The starting design was a 65-residue minibinder that laid two helices against a phosphopantetheine-binding protein from Kineococcus. Every structure and binding outcome described here was computed, with no affinity measurement behind it.

Target sequence, possibly one domain of the protein: MPAPLTPLTPLTVEAVLSDLASAAGLPREEVAREDPLDDLGVDSIRLMALVDRWRRAGADVSFPRIAAARTVEDVLIVLVPTPSRKA

Starting binder: PTRREALQAVARRLRRDIPTIKRLIREAERRGGGRDNEAYLRSLRINHVKLKENLAAAIREARAA

Structure prediction before any mutation:
Amino acid sequence: MPAPLTPLTPLTVEAVLSDLASAAGLPREEVAREDPLDDLGVDSIRLMALVDRWRRAGADVSFPRIAAARTVEDVLIVLVPTPSRKA
Amino acid sequence: PTRREALQAVARRLRRDIPTIKRLIREAERRGGGRDNEAYLRSLRINHVKLKENLAAAIREARAA
């Protein structure tokens, strides 16, 4: 069985997207950056667990800041600073 | 929506979730004993505290927005 969540390592775009997909019960490929966060159907308890996981991985974020994000991309912007996302 | 409005929506969502987790705690307390139920109950109590803390934070951040 594949692991439901990524290992605890420095946060990357792919790790965050995989975490969101797993919490939503969706295949990774069904989560797009443009998707409204609310469309993923992640309840508050699961989202709190994700924020805790990301904080243990070093993110300095609050739950309300993540929960107020409009899209998956907005979550990525908060969690993965722009220099680490450059091609 | 504005940042304030988004944070107010977060607060409303958390206010709705608090009674649900309180019911789950009460049900787990009635179930009683067993190590699996005790771990579950501990997790619920931690999440209940976190919901209240995150509600307070959402209200504070909305006021500052």

On the binder's first helix, Ala6, Leu7, Val10 and Leu14 covered a nonpolar patch formed by target Phe63, Pro64, Ala67 and Ala68, while binder Arg13 and Asp17 hydrogen-bonded to target Ser44. On the second helix, Asn47, Lys50 and Leu51 gathered around target Ile45 and Met48. Farther along, binder Asn54 met target Phe63, and binder Ala57, Ala58 and Glu61 lay against target Pro64.

The first candidate combined alanine 39 to arginine with serine 43 to aspartate, and predicted binding was much stronger. Neither position, both in the binder's second helix, held a steady contact with the target before or after, and elsewhere binder Asn47 lost its contact with target Met48. The contacts therefore did not explain the gain, although the new charges might have influenced helix stability or longer-range electrostatics. This candidate became the incumbent, the design on which further mutations were made.

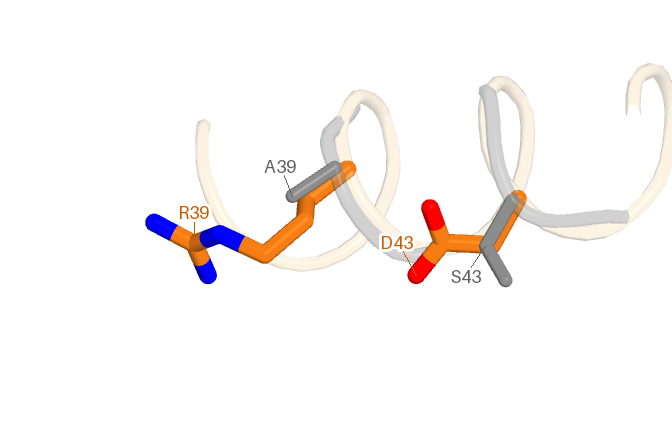
Alanine 39 to arginine and serine 43 to aspartate, with old side chains gray and new ones orange; target residues, blue in close-ups, are too distant to appear here. In every panel, a dashed line is a polar contact in that particular model; some don't hold up in repeat predictions, and the text doesn't count them.

Arginine 13 to tryptophan, together with glutamate 61 to methionine, left predicted binding about level. Binder Arg13 had hydrogen-bonded to target Ser44 and the backbone of Val42, whereas tryptophan spread across target Asp43, Ser44, Leu47 and Phe63. Binder Met61 gave up a hydrogen bond to target Ser62 and rested on target Pro64 and Arg65. New packing may have offset the lost hydrogen bonds, but the two effects could not be separated. The incumbent stayed.

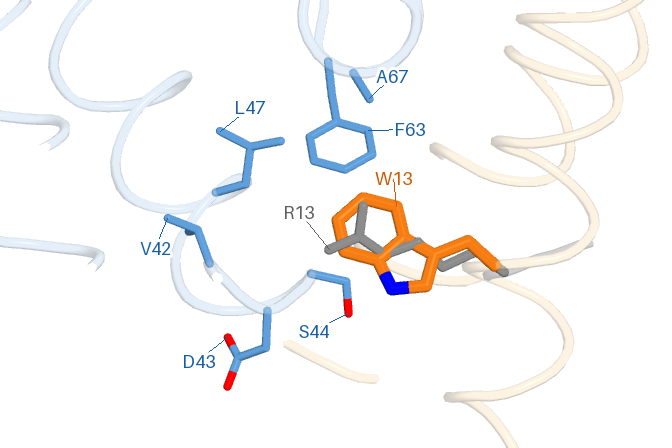
Arginine 13 to tryptophan, with target Val42, Asp43, Ser44, Leu47, Phe63 and Ala67.

Valine 10 to phenylalanine produced a large predicted loss. Valine had sat on the first helix against target Ala67 and Ala68, and the mutant could not be placed on the target with confidence. Alanines let a neighboring helix approach closely, so there was probably too little room for an aromatic ring.

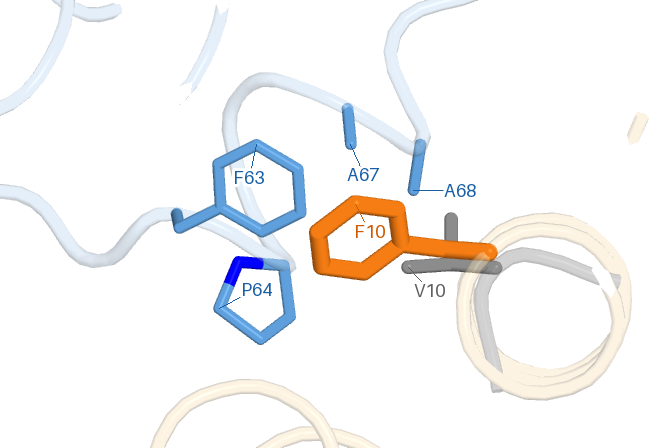
Valine 10 to phenylalanine, overlaid on the earlier design's pose, with target Phe63, Pro64, Ala67 and Ala68.

The candidate carrying arginine 13 to leucine scored far below the incumbent. A leucine side chain could not supply arginine's hydrogen bonds to target Val42 and Ser44, and no reliable binding arrangement emerged. Since tryptophan had been tolerated here alongside binder Met61, positive charge did not seem essential. Leucine perhaps offered neither arginine's polar reach nor tryptophan's broad packing surface.

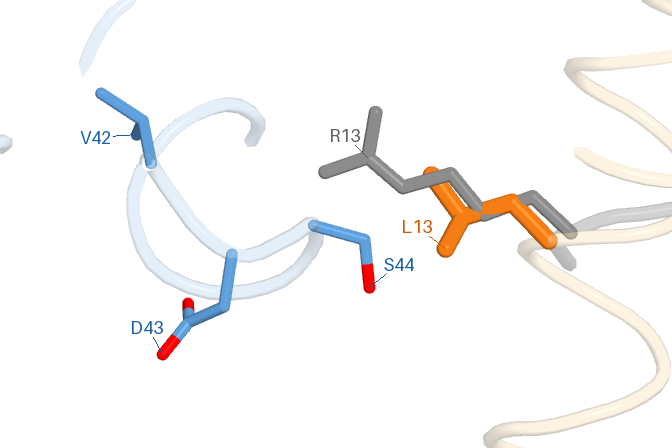
Arginine 13 to leucine, beside target Val42, Asp43 and Ser44.

Threonine 2 to serine made no appreciable difference to predicted binding. Neither residue, in the binder's N-terminal loop, engaged the target steadily, so the methyl group that distinguishes them apparently mattered little. Threonine was retained.

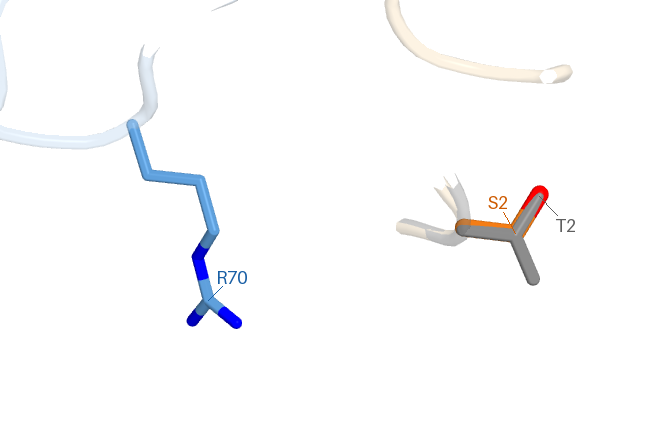
Threonine 2 to serine, with target Arg70.

Arginine 3 to leucine was predicted to boost binding. Near the start of the first helix, binder Arg3 had placed its positive charge close to that of target Arg65. Leucine instead packed against that residue. The likely benefit was relief of repulsion, aided by the nonpolar surface that an arginine's long carbon stem can offer. This candidate became the incumbent, carrying Leu3 along with Arg39 and Asp43.

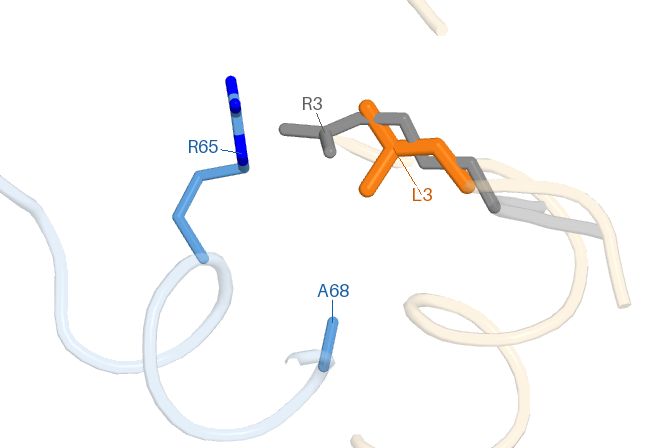
Arginine 3 to leucine, with target Arg65 and Ala68.

With proline 1 to alanine, the design scored about the same as the incumbent. The binder's terminal proline had leaned on target Arg70, whereas alanine made no lasting contact. That peripheral interaction seemed dispensable, but removing it brought no advantage, and proline stayed.

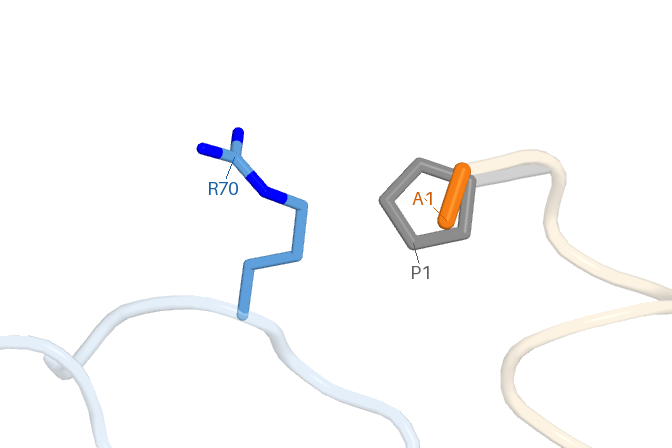
Proline 1 to alanine, with target Arg70.

On mutation of glutamate 61 to threonine, the modelled interface deteriorated. From near the end of the second helix, glutamate had hydrogen-bonded to target Ser62 and packed against target Pro64. Threonine only grazed target Pro64 and Arg65. Although it too can form hydrogen bonds, it was probably too short to reach the same partner.

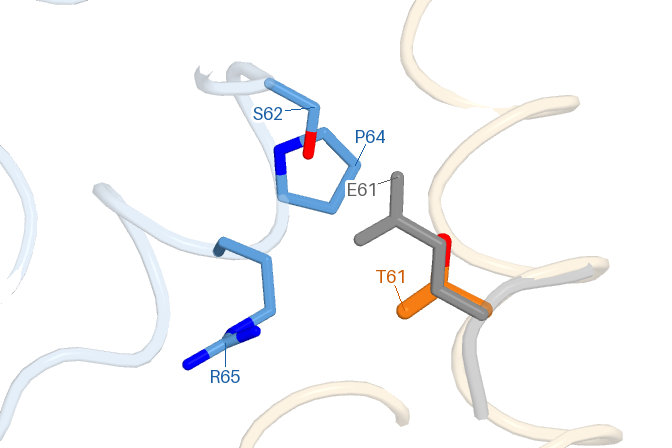
Glutamate 61 to threonine, with target Ser62, Pro64 and Arg65.

Leucine 14 to tyrosine was predicted to diminish binding sharply. This first-helix leucine had rested against target Phe63, and with tyrosine the binder's position became uncertain. Aromatic rings can pair favorably, but here the larger, stiffer side chain and its hydroxyl may not have fitted.

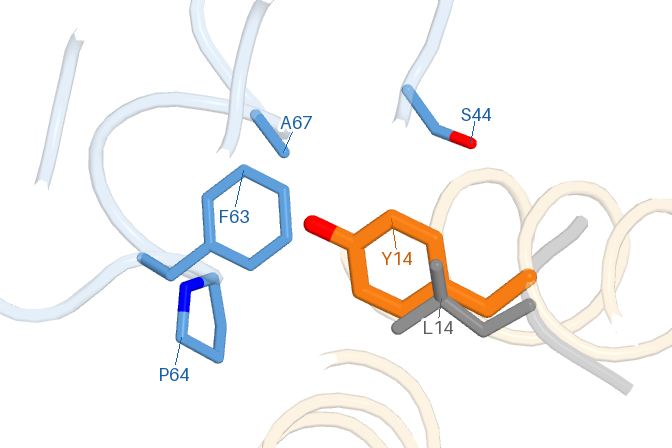
Leucine 14 to tyrosine, with target Ser44, Phe63, Pro64 and Ala67.

Arginine 42 to alanine brought neither a clear predicted gain nor a loss. This second-helix position had no persistent target contact with either side chain, consistent with its tolerating the removal of both bulk and charge. The mutation was not carried forward.

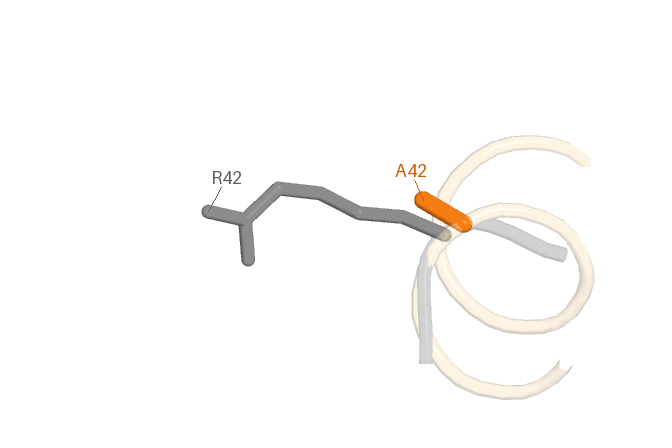
Arginine 42 to alanine, with no target residue near enough to be drawn.

Leucine 14 to asparagine made predicted binding far weaker. A small amide replaced the hydrocarbon that had covered target Phe63, and no dependable model of the complex resulted. Taken with the tyrosine result, this suggested that the site needed both leucine's moderate size and its nonpolar character.

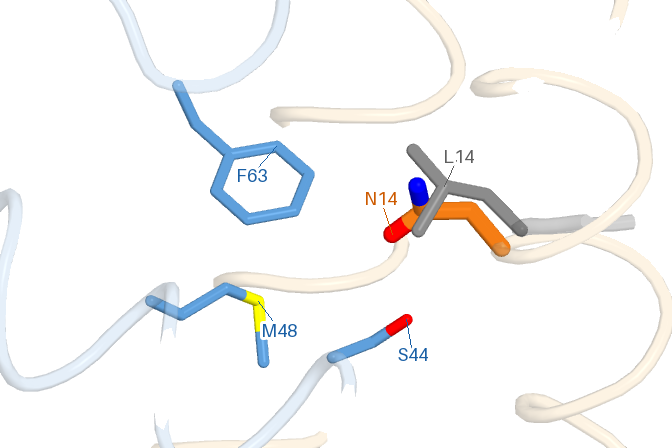
Leucine 14 to asparagine, with target Ser44, Met48 and Phe63.

Aspartate 43 to serine, a return to the starting residue, scored level with the incumbent. Neither side chain held a steady target contact. The reversion helped to separate the first candidate's mutations: because binder Asp43 was dispensable in this background, Arg39 was the likelier source of that gain, though its mechanism remained unclear. The incumbent kept Asp43.

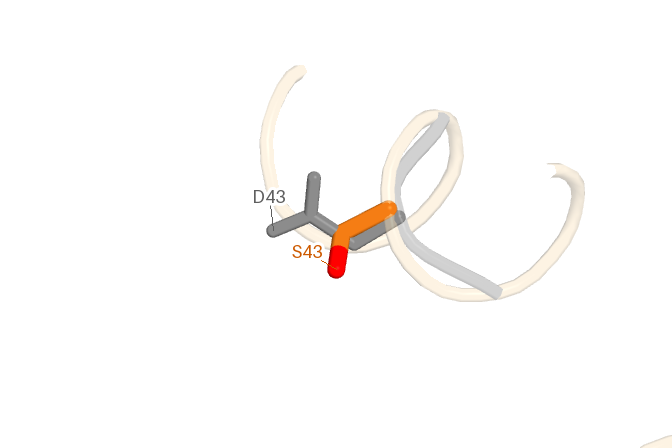
Aspartate 43 to serine, with no target residue close enough to show.

Alanine 6 to tryptophan, paired with lysine 50 to serine, gave a large predicted loss. Binder Ala6 had fitted against target Ala68, while binder Lys50 had lain along target Met48 and formed a salt bridge with target Asp52. The double mutant could not be positioned reliably. Crowding by tryptophan, loss of the lysine's interactions, or both could have been responsible, as neither mutation was tried alone.

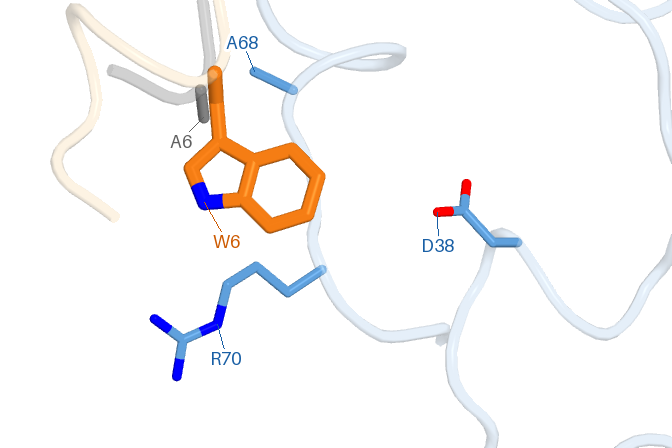
Alanine 6 to tryptophan, with target Asp38, Ala68 and Arg70.

Asparagine 54 to valine scored far below the incumbent. Asparagine had packed against target Phe63 from the second helix, whereas the valine variant found no convincing placement. A more hydrophobic residue might have seemed a natural partner for phenylalanine, but valine branches close to the backbone and may have presented an unsuitable shape.

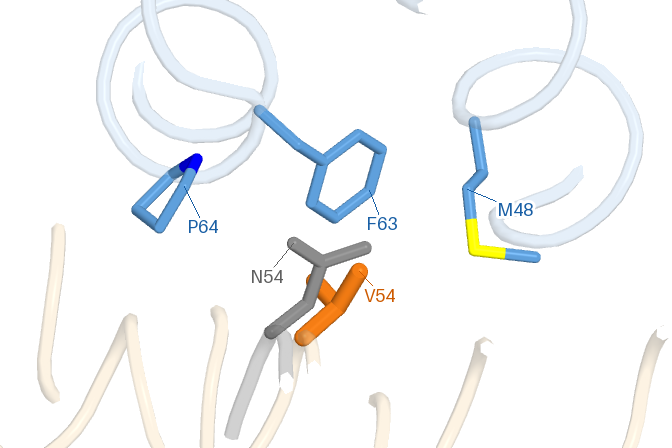
Asparagine 54 to valine, with target Met48, Phe63 and Pro64.

With leucine 51 to glutamine, the modelled interface deteriorated severely. Leucine had spanned target Ile45 and Met48 from the second helix, but glutamine merely brushed Met48. Binder Lys50 also lost its packing against target Met48, as did binder Glu61 against target Pro64, although binder Val10 gained a contact with that proline. A polar amide apparently suited this hydrophobic patch poorly and unsettled the fit elsewhere.

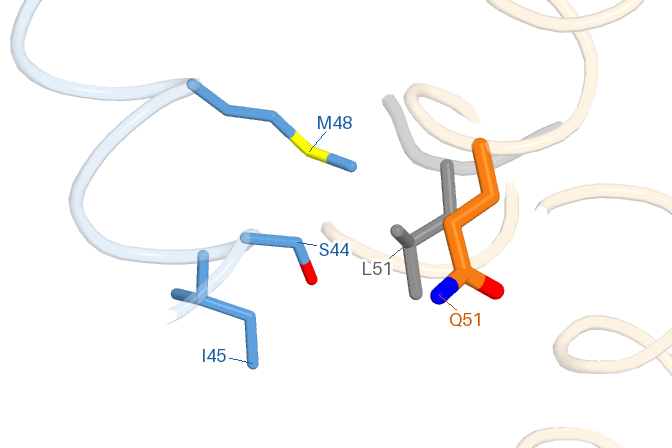
Leucine 51 to glutamine, with target Ser44, Ile45 and Met48.

Leucine 51 to glutamine was then combined with alanine 57 to lysine, and predicted binding was again far weaker than the incumbent's. Glutamine packed against target Met48 but missed Ile45, while lysine kept alanine's contact with target Pro64. Once more, binder Val10 gained a contact with target Pro64 and binder Lys50 lost its contact with target Met48. Glutamine alone had sufficed for a large loss, so the result showed little about binder Lys57 except that it provided no rescue.

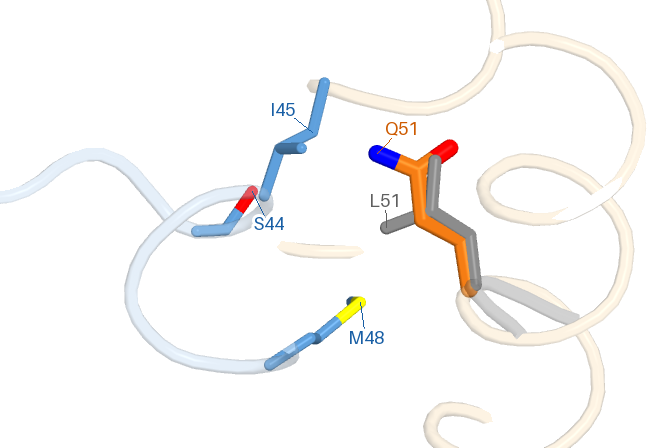
Leucine 51 to glutamine in the double mutant, with target Ser44, Ile45 and Met48.

The best design overall therefore carried arginine 3 to leucine, alanine 39 to arginine and serine 43 to aspartate. Its predicted binding was far stronger than that of the starting design, and its interface was modelled with confidence. Most of the original contacts persisted, although binder Arg13 now formed a salt bridge with target Asp38 in place of its earlier hydrogen bonds.

Final binder: PTLREALQAVARRLRRDIPTIKRLIREAERRGGGRDNERYLRDLRINHVKLKENLAAAIREARAA

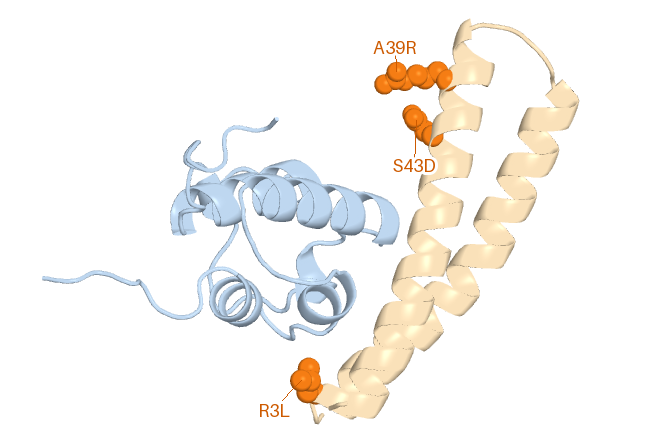
The whole final complex, with the target pale blue, the binder pale orange and the side chains that differ from the start as orange spheres.

Against this target, the predictions favored a core of moderately sized aliphatic side chains: binder Val10 on target Ala67 and Ala68, binder Leu14 on target Phe63, and binder Leu51 across target Ile45 and Met48. They disfavored aromatic bulk at binder positions 10 and 14, polar amides at 14 and 51, and valine in place of Asn54. Around that core, they favored long side chains able to reach polar partners, with binder Glu61 preferred to threonine and Arg13 to leucine, although tryptophan at 13 and methionine at 61 were tolerated together. The binder's small Ala6 and salt-bridging Lys50 also seemed worth keeping, on the evidence of one joint mutation. At the rim, the predictions favored a nonpolar residue at binder position 3 over a positive charge beside target Arg65. Away from the interface, they appeared to favor binder Arg39, for reasons the contacts did not reveal.